Interviewer: The target is 2-amino-4-hydroxy-6-hydroxymethyldihydropteridine diphosphokinase from Thermaceae: MHRYAIALGSNLGDRLAYLRQGLALLLQRTDAFELCSSQVYDTDPVGGPEGQNTYLNAAVTFKSRLEPPVLLEHLLAIERQAGRKRHRPNEPRTLDLDLLLCDALRLQTPALTLPHPRMHLRAFVLVPLAEIAPDWVVPGLEQSVGALQARLGTAGVRPTGLRL

The starting nanobody is: QVQLVESGGGMVQPGGSLRLSCAASGFTFKLFEMSWVRRAPGKGPEWVSTIGGILGITYYADSVKGRFTISRDNAKNTLYLQMNSLKPEDTALYYCAREAYYSDRDDPYDHWGQGTQVTVSS

Predicted complex (target, then binder):
Amino acid sequence: MHRYAIALGSNLGDRLAYLRQGLALLLQRTDAFELCSSQVYDTDPVGGPEGQNTYLNAAVTFKSRLEPPVLLEHLLAIERQAGRKRHRPNEPRTLDLDLLLCDALRLQTPALTLPHPRMHLRAFVLVPLAEIAPDWVVPGLEQSVGALQARLGTAGVRPTGLRL
Amino acid sequence: QVQLVESGGGMVQPGGSLRLSCAASGFTFKLFEMSWVRRAPGKGPEWVSTIGGILGITYYADSVKGRFTISRDNAKNTLYLQMNSLKPEDTALYYCAREAYYSDRDDPYDHWGQGTQVTVSS
């Protein structure tokens, strides 16, 4: 049994519908339970093609019996069901599902790095995650999500009040 | 050291079949999605098919659906592509490619084989 944190993002098409589809598929495919979701945030894009839309971002935490490599394969399948193309670098993203944390695990393999290697640099990850899991200590950094978020700030991240 | 070695290419007549293999070494094969990508003469790379590592979920380009079947044998660290009902437009150099998950991936493939030539002609 593992506790997971996932970031969700979309900047193409009906962004809110994609996030909601992503959550629905997550619940179906991963046997997730005790799920907690943040509100939806409107966030400035970082990287990617010029002229892209703002993102809608959210975070969820949940428990699942799936081991991290199996969970990751499901996340990739969900992205593809939402129409994400992964055939070329920097393709626009209908749905991003990023695996952020699994318990206190540290994994550094070519297939998967946990904690997510850049989550601590990303307000669009930390702000939603701090809403629902501020006390979760990020392995390797030995600081809580809330502490990391407070230090990074909220620039470019605006609450919408919408829910998944 | 990651190595991907394709084999099984050759010349066939339209309507024929070939089975491609890709021998993988130097990494934990079952943890990675694997893809076939082809490059026709004078054209850029075209994604053909992808298979998931553990669950084996498969995906196909529209141009090959119903004719090609991707599979893998994780015990033998081998990826396969069964190509049936081959057409002249399937003529290409076929590559085995490894996908890796990084949240900031700029390129979906981090390792490529040398390719194996498939030629479909009358």
């Amino acid at each position: 049994m593992h506790r997971y944190a996932i970031a969700l993002g979309s900047n193409l098409g009906d962004r809110l519908a994609y996030l909601r589809q992503g959550l629905a598929l997550l619940l179906q495919r991963t046997d997730a339970f005790e799920l907690c979701s943040s509100q939806v945030y409107d966030t400035d894009p970082v990287g990617g093609p010029e002229g892209q839309n703002t993102y809608l971002n959210a975070a969820v935490t949940f428990k699942s019996r799936l081991e991290p490599p199996v969970l990751l394969e499901h996340l990739l399948a969900i992205e593809r069901q939402a129409g994400r193309k992964r055939h070329r670098p920097n393709e626009p993203r209908t749905l991003d599902l990023d695996l952020l944390l699994c318990d206190a695990l540290r994994l550094q393999t070519p297939a998967l790095t946990l904690p997510h290697p850049r989550m601590h640099l990303r307000a669009f990850v930390l702000v939603p995650l701090a809403e629902i899991a501020p006390d979760w200590v990020v392995p390797g950094l030995e600081q809580s999500v809330g502490a990391l978020q407070a230090r990074l700030g909220t620039a470019g991240v605006r609450p919408t009040g919408l829910r998944l | 050291q990651v190595q991907l070695v394709e084999s099984g290419g050759g010349m066939v007549q339209p309507g024929g079949s070939l089975r491609l293999s890709c021998a993988a070494s130097g990494f934990t094969f079952k943890l990675f999605e694997m893809s076939w990508v082809r490059r026709a003469p004078g054209k850029g790379p075209e994604w053909v098919s992808t298979i998931g590592g553990i669950l084996g979920i498969t995906y196909y380009a529209d141009s090959v659906k119903g004719r090609f079947t991707i599979s893998r044998d994780n015990a033998k660290n081998t990826l396969y592509l069964q190509m049936n009902s081959l057409k002249p437009e399937d003529t290409a150099l076929y590559y085995c490619a490894r996908e890796a998950y990084y949240s900031d991936r700029d390129d979906p493939y981090d390792h490529w084989g040398q390719g194996t030539q498939v030629t479909v002609s009358s």

Designer: All structures and binding changes here are computed predictions, unconfirmed by measurement.

Interviewer: Numbering each chain sequentially, what does arginine in place of the nanobody's Tyr101 do?

Designer: This CDR3 tyrosine lies against target Leu72 and Leu76 and hydrogen-bonds to the backbone of Leu97 and Leu99. The predicted effect is neutral, so the starting design remains the parent. Arginine keeps target Leu72 and bonds to Ala111's backbone, perhaps an even trade.

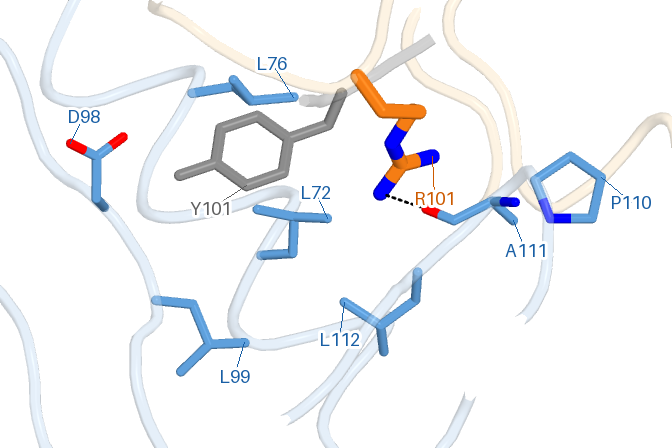
Arginine (orange) in place of Tyr101 (gray), with target residues including Leu72 and Ala111 in blue. Each close-up shows one of several predicted models, with close polar atoms joined by dashes; a bond that most other predictions lack is treated as absent in the text.

Interviewer: And threonine in place of Asp104?

Designer: The CDR3 aspartate forms salt bridges with target Arg118 and Arg122. The modelled interaction gets weaker. Threonine only grazes target Arg93, and losing the charge pairing probably explains the cost.

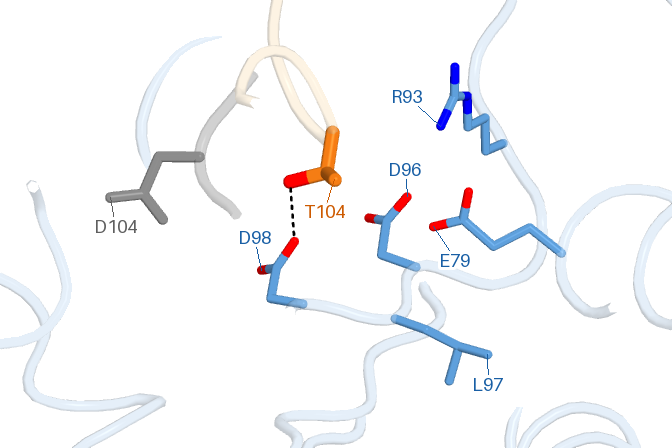
Threonine in place of Asp104, with the old binder overlaid on the new pose, near target Arg93.

Interviewer: Isoleucine in place of Gly53?

Designer: This CDR2 glycine's backbone hydrogen-bonds to target Glu73. The variant is far inferior by the score. No reliable pose emerges, but a bulky, branched side chain may not fit this loop.

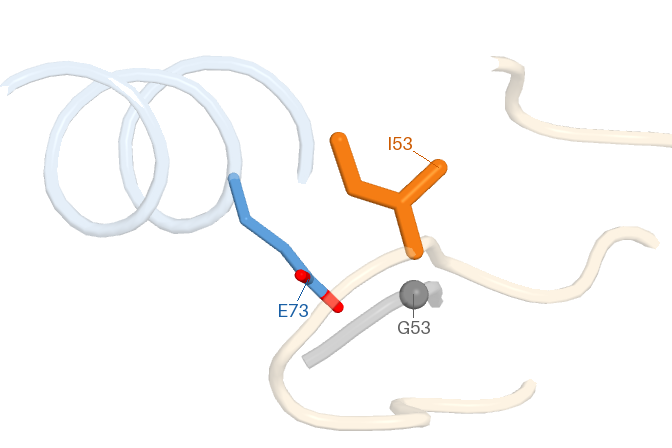
Isoleucine in place of Gly53, with target Glu73.

Interviewer: What about glutamate in place of Leu31?

Designer: The CDR1 leucine rests on target Pro69. The predicted effect is positive, and this variant becomes the parent. Glutamate merely brushes target Thr109 and Ala111, so the contacts don't explain the gain.

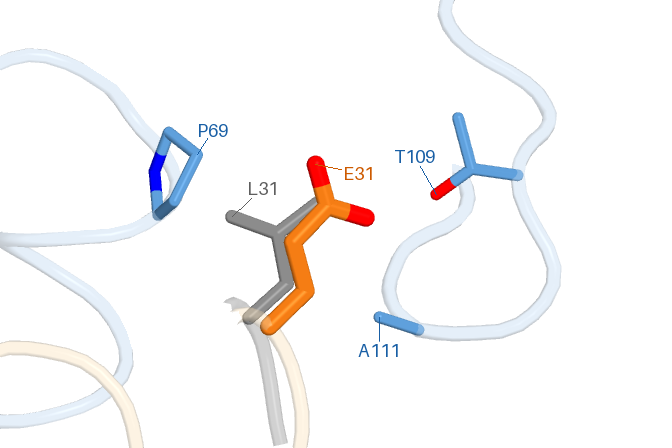
Glutamate in place of Leu31, with target Pro69, Thr109 and Ala111.

Interviewer: Glutamate in place of Pro108?

Designer: This CDR3 proline lies along target Arg86 through Pro89. The mutation is predicted to destabilize the complex. Glutamate hydrogen-bonds to target His87, apparently too little to repay the lost packing.

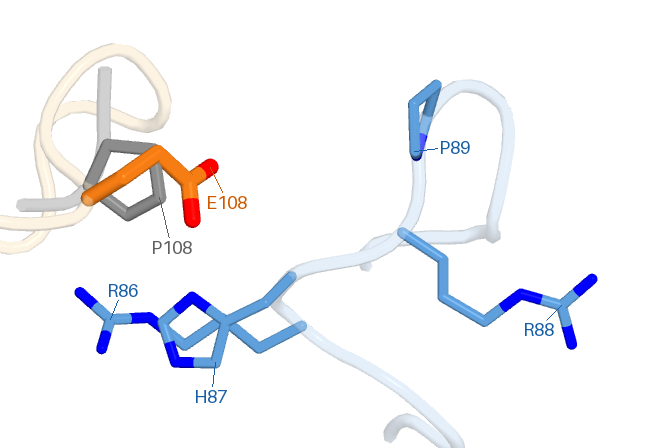
Glutamate in place of Pro108, with target Arg86 through Pro89.

Interviewer: What about proline in place of Gly53, asparagine in place of Tyr59, valine in place of Glu99 and serine in place of Asp107, together?

Designer: In CDR2, Gly53 bonds to target Glu73 and Tyr59 leans on target Arg80. In CDR3, Glu99 forms a salt bridge with that arginine and Asp107 grazes target Pro89. The modelled interaction gets stronger, and all four carry forward.

Pro53 now sits against target Glu73, Asn59 and more faintly Val99 touch target Arg80, and Ser107 brushes target Asn90. The binder's Trp47 and Thr50 also engage that arginine, while its Ile57 backbone bonds to target Glu73. CDR2 may sit better against the helix, though no single mutation can take credit.

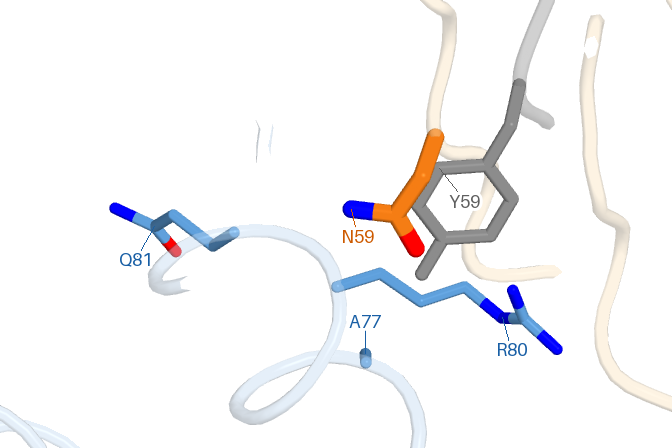
Asparagine in place of Tyr59, with target Ala77, Arg80 and Gln81.

Interviewer: On this parent, arginine in place of Tyr101?

Designer: Tyrosine still touches target Leu72 and Leu76 and bonds to Leu99's backbone. The predicted effect is strongly negative. Arginine shifts to target Pro110 through Thr113, and the binder's Tyr102 loses contact with target Leu112 and Arg118. Unlike before, arginine leaves target Leu72, which may explain the difference.

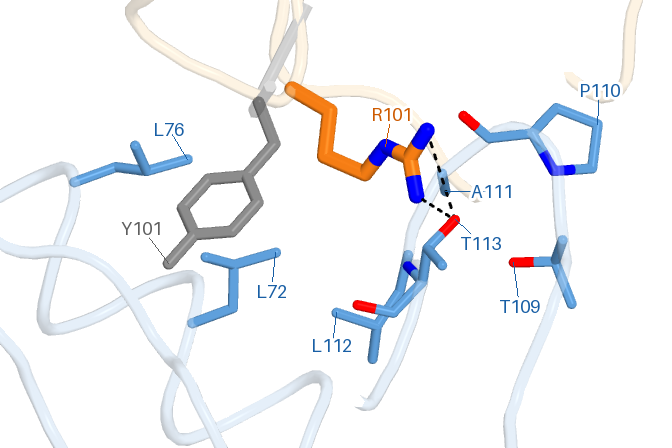
Arginine in place of Tyr101, with target Leu72, Leu76 and Pro110 through Thr113.

Interviewer: And glutamate in place of Pro108 here?

Designer: The proline now has no consistent target contact. The modelled interaction is essentially unchanged, and the parent stays. Glutamate bonds to the backbone of target Arg86 and His87; presumably there is no longer any packing to lose.

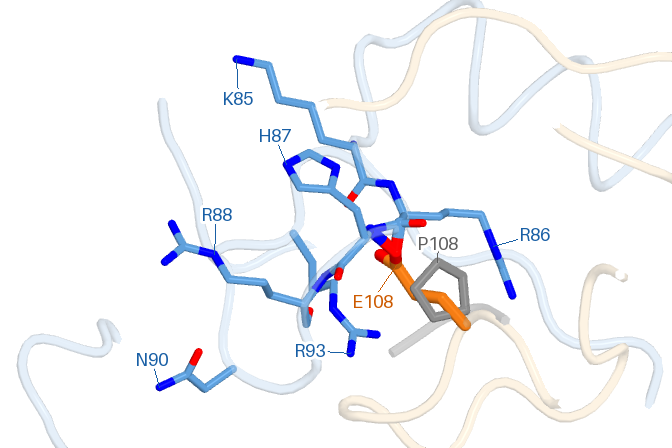
Glutamate in place of Pro108, with target Arg86 and His87.

Interviewer: Proline in place of Leu55?

Designer: This CDR2 leucine nestles against target Val70, Glu73 and His74, its backbone bonding to Glu73. Proline is predicted to destabilize the complex severely. The pose is uncertain, but proline lacks a backbone amide hydrogen and likely disrupts the loop's hold on that glutamate.

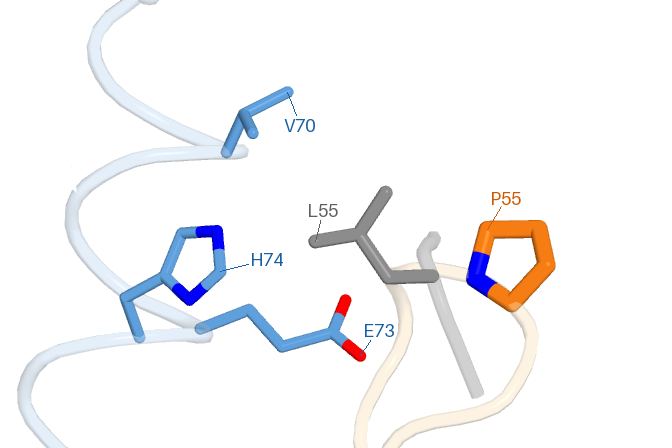
Proline in place of Leu55, overlaid on the parent's pose, with target Val70, Glu73 and His74.

Interviewer: How about combining alanine in place of Glu33, tyrosine in place of both Ile54 and Asn59, and glutamate in place of Pro108?

Designer: Glu33, in CDR1, touches target Leu76 and pairs with Arg80. Ile54 contacts target Pro69, Val70 and Glu73, Asn59 meets target Arg80, and Pro108 has no steady partner. By the score, the combination is far inferior.

Ala33 loses the salt bridge, Tyr54 loses target Val70, Tyr59 spreads over target Leu76, Ala77 and Arg80, and Glu108 pairs with target Arg80 and Arg93. The rings may crowd CDR2, but this variant cannot separate the causes.

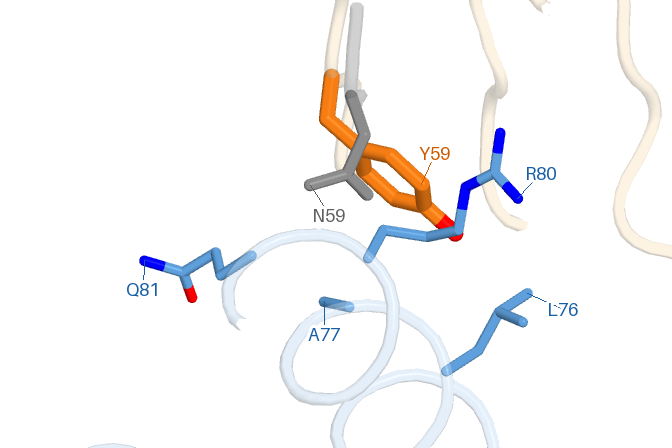
Tyrosine in place of Asn59, with target Leu76, Ala77 and Arg80.

Interviewer: Phenylalanine in place of Tyr101?

Designer: The tyrosine contacts target Leu72, Leu76 and the Leu99 backbone. The modelled interaction weakens. Phenylalanine keeps target Leu72 but moves toward Ala111 and Leu112, suggesting the hydroxyl helps position the ring in this parent.

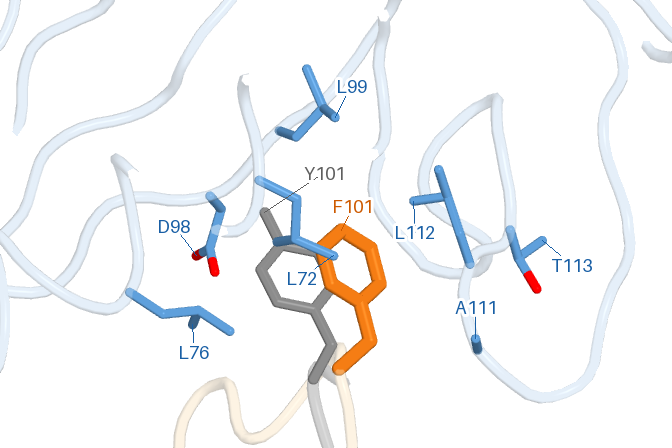
Phenylalanine in place of Tyr101, with target Leu72, Leu99 and Leu112.

Interviewer: Phenylalanine in place of Asn59?

Designer: Asparagine sits against target Arg80. The predicted effect is sharply negative. The ring reaches target Ala77 as well as Arg80, but the binder's Trp47 and Ile57 lose packing, so its bulk may displace its neighbours.

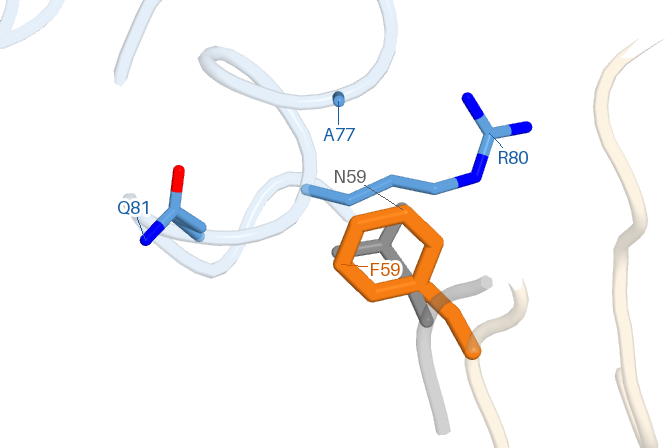
Phenylalanine in place of Asn59, with target Ala77 and Arg80.

Interviewer: Leucine in place of Ile54?

Designer: This CDR2 isoleucine covers target Pro69 and Val70, with a backbone bond to Glu73. The modelled interaction gets much weaker. Leucine keeps those contacts, although the binder's Thr50 loses its bond to target Arg80. That hardly explains so large a drop.

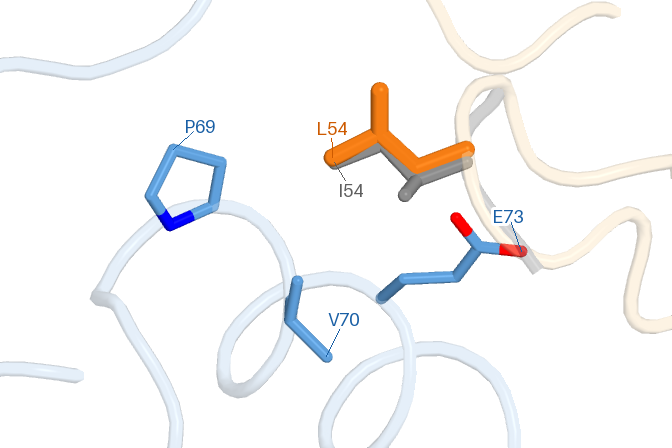
Leucine in place of Ile54, with target Pro69, Val70 and Glu73.

Interviewer: Isoleucine in place of Tyr109?

Designer: This CDR3 tyrosine only skims target Arg80. The variant is inferior by the score. Isoleucine makes no lasting target contact; with so little lost directly, the ring perhaps supports the loop's shape.

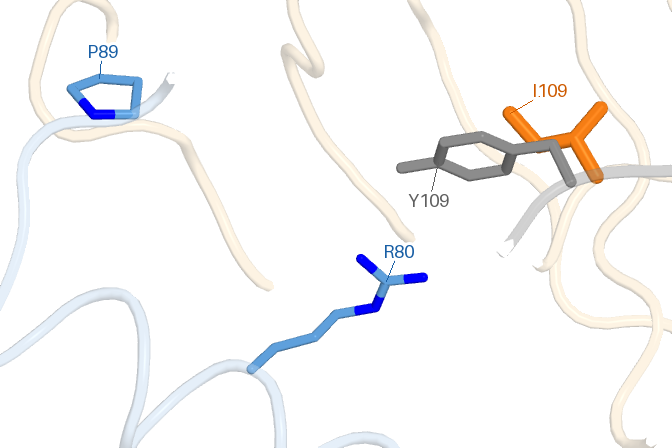
Isoleucine in place of Tyr109, with target Arg80 and Pro89.

Interviewer: Tyrosine in place of Asn59, on its own?

Designer: That restores the original residue where asparagine meets target Arg80. It is predicted to destabilize the complex greatly. Tyrosine touches target Ala77 and Arg80, but the binder's Trp47 packing and Thr50 hydrogen bond to that arginine disappear. As with phenylalanine, a ring seems too large for this parent.

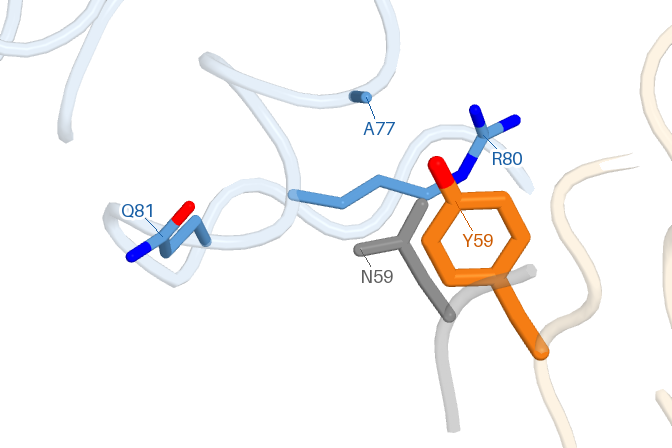
Tyrosine in place of Asn59, with target Ala77, Arg80 and Gln81.

Interviewer: And alanine in place of Glu33, on its own?

Designer: The glutamate touches target Leu76 and forms a salt bridge with Arg80. This variant is superior by the score and becomes the parent. Alanine just grazes target Leu76, while the binder's Asp104 gains a backbone bond to target Arg93. Perhaps the salt bridge doesn't repay the cost of stripping water from glutamate. The earlier combination's loss therefore probably involves its other mutations.

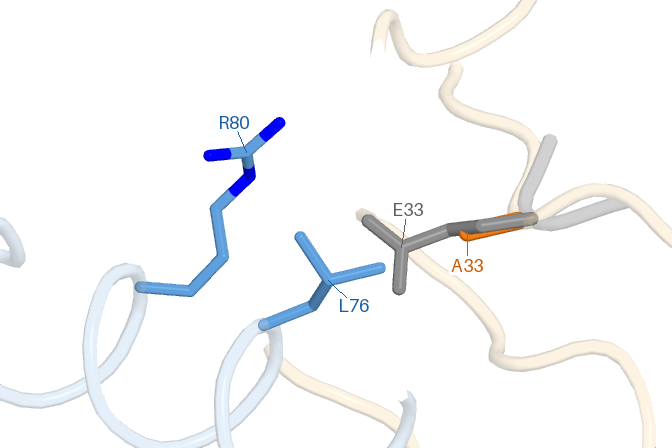
Alanine in place of Glu33, with target Leu76 and Arg80.

Interviewer: Isoleucine in place of Tyr101?

Designer: Tyrosine now rests on target Leu72 and Leu112, without its earlier hydrogen bond. The predicted effect is neutral, so tyrosine stays. Isoleucine contacts target Leu72 and Ala111, suggesting nonpolar packing suffices in this parent.

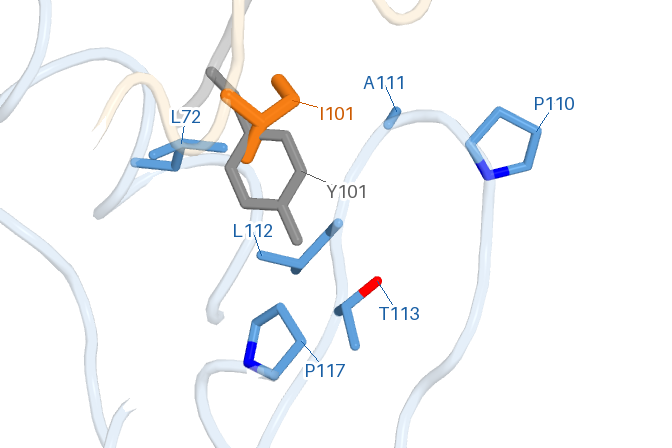
Isoleucine in place of Tyr101, with target Leu72, Ala111 and Leu112.

Interviewer: Glutamate in place of Pro108 on this parent?

Designer: Proline lightly touches target Arg80. The variant is about level by the score and isn't kept. Glutamate forms a salt bridge with that arginine, again suggesting that a charge pair need not bring a net gain.

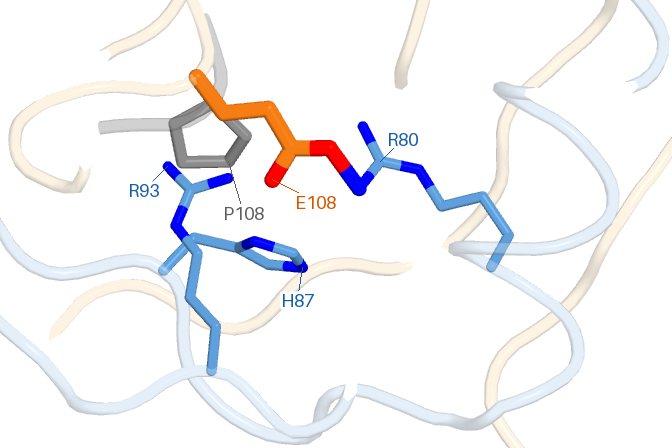
Glutamate in place of Pro108, with target Arg80, His87 and Arg93.

Interviewer: Which design comes out best overall?

Designer: The one carrying Glu31, Ala33, Pro53, Asn59, Val99 and Ser107. It is far superior to the start by the score, with a confidently predicted interface: QVQLVESGGGMVQPGGSLRLSCAASGFTFKEFAMSWVRRAPGKGPEWVSTIGPILGITNYADSVKGRFTISRDNAKNTLYLQMNSLKPEDTALYYCARVAYYSDRDSPYDHWGQGTQVTVSS

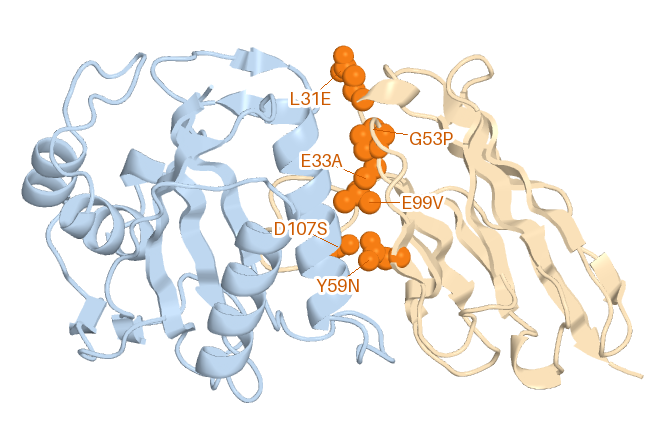
The final complex, with the target pale blue, the binder pale orange and mutated side chains as orange spheres.

Interviewer: What does this target want from a binder?

Designer: The predictions favor a CDR2 whose backbone, from Ile54 to Ile57, hydrogen-bonds to target Glu73, while nonpolar side chains cover target Pro69, Val70 and His74. Around target Arg80, they favor the binder's Trp47, Thr50 and compact, polar Asn59, with a small Ala33 nearby. In CDR3, they prefer a residue at 101 that packs against target Leu72, with nothing tried beating tyrosine, and an acidic Asp104 facing target Arg118 and Arg122.

On the binder, they disfavor isoleucine at 53 or 109, leucine at 54, proline at 55 and aromatic rings at 59. Glutamate at 108 brings no predicted gain, even when it finds a salt bridge.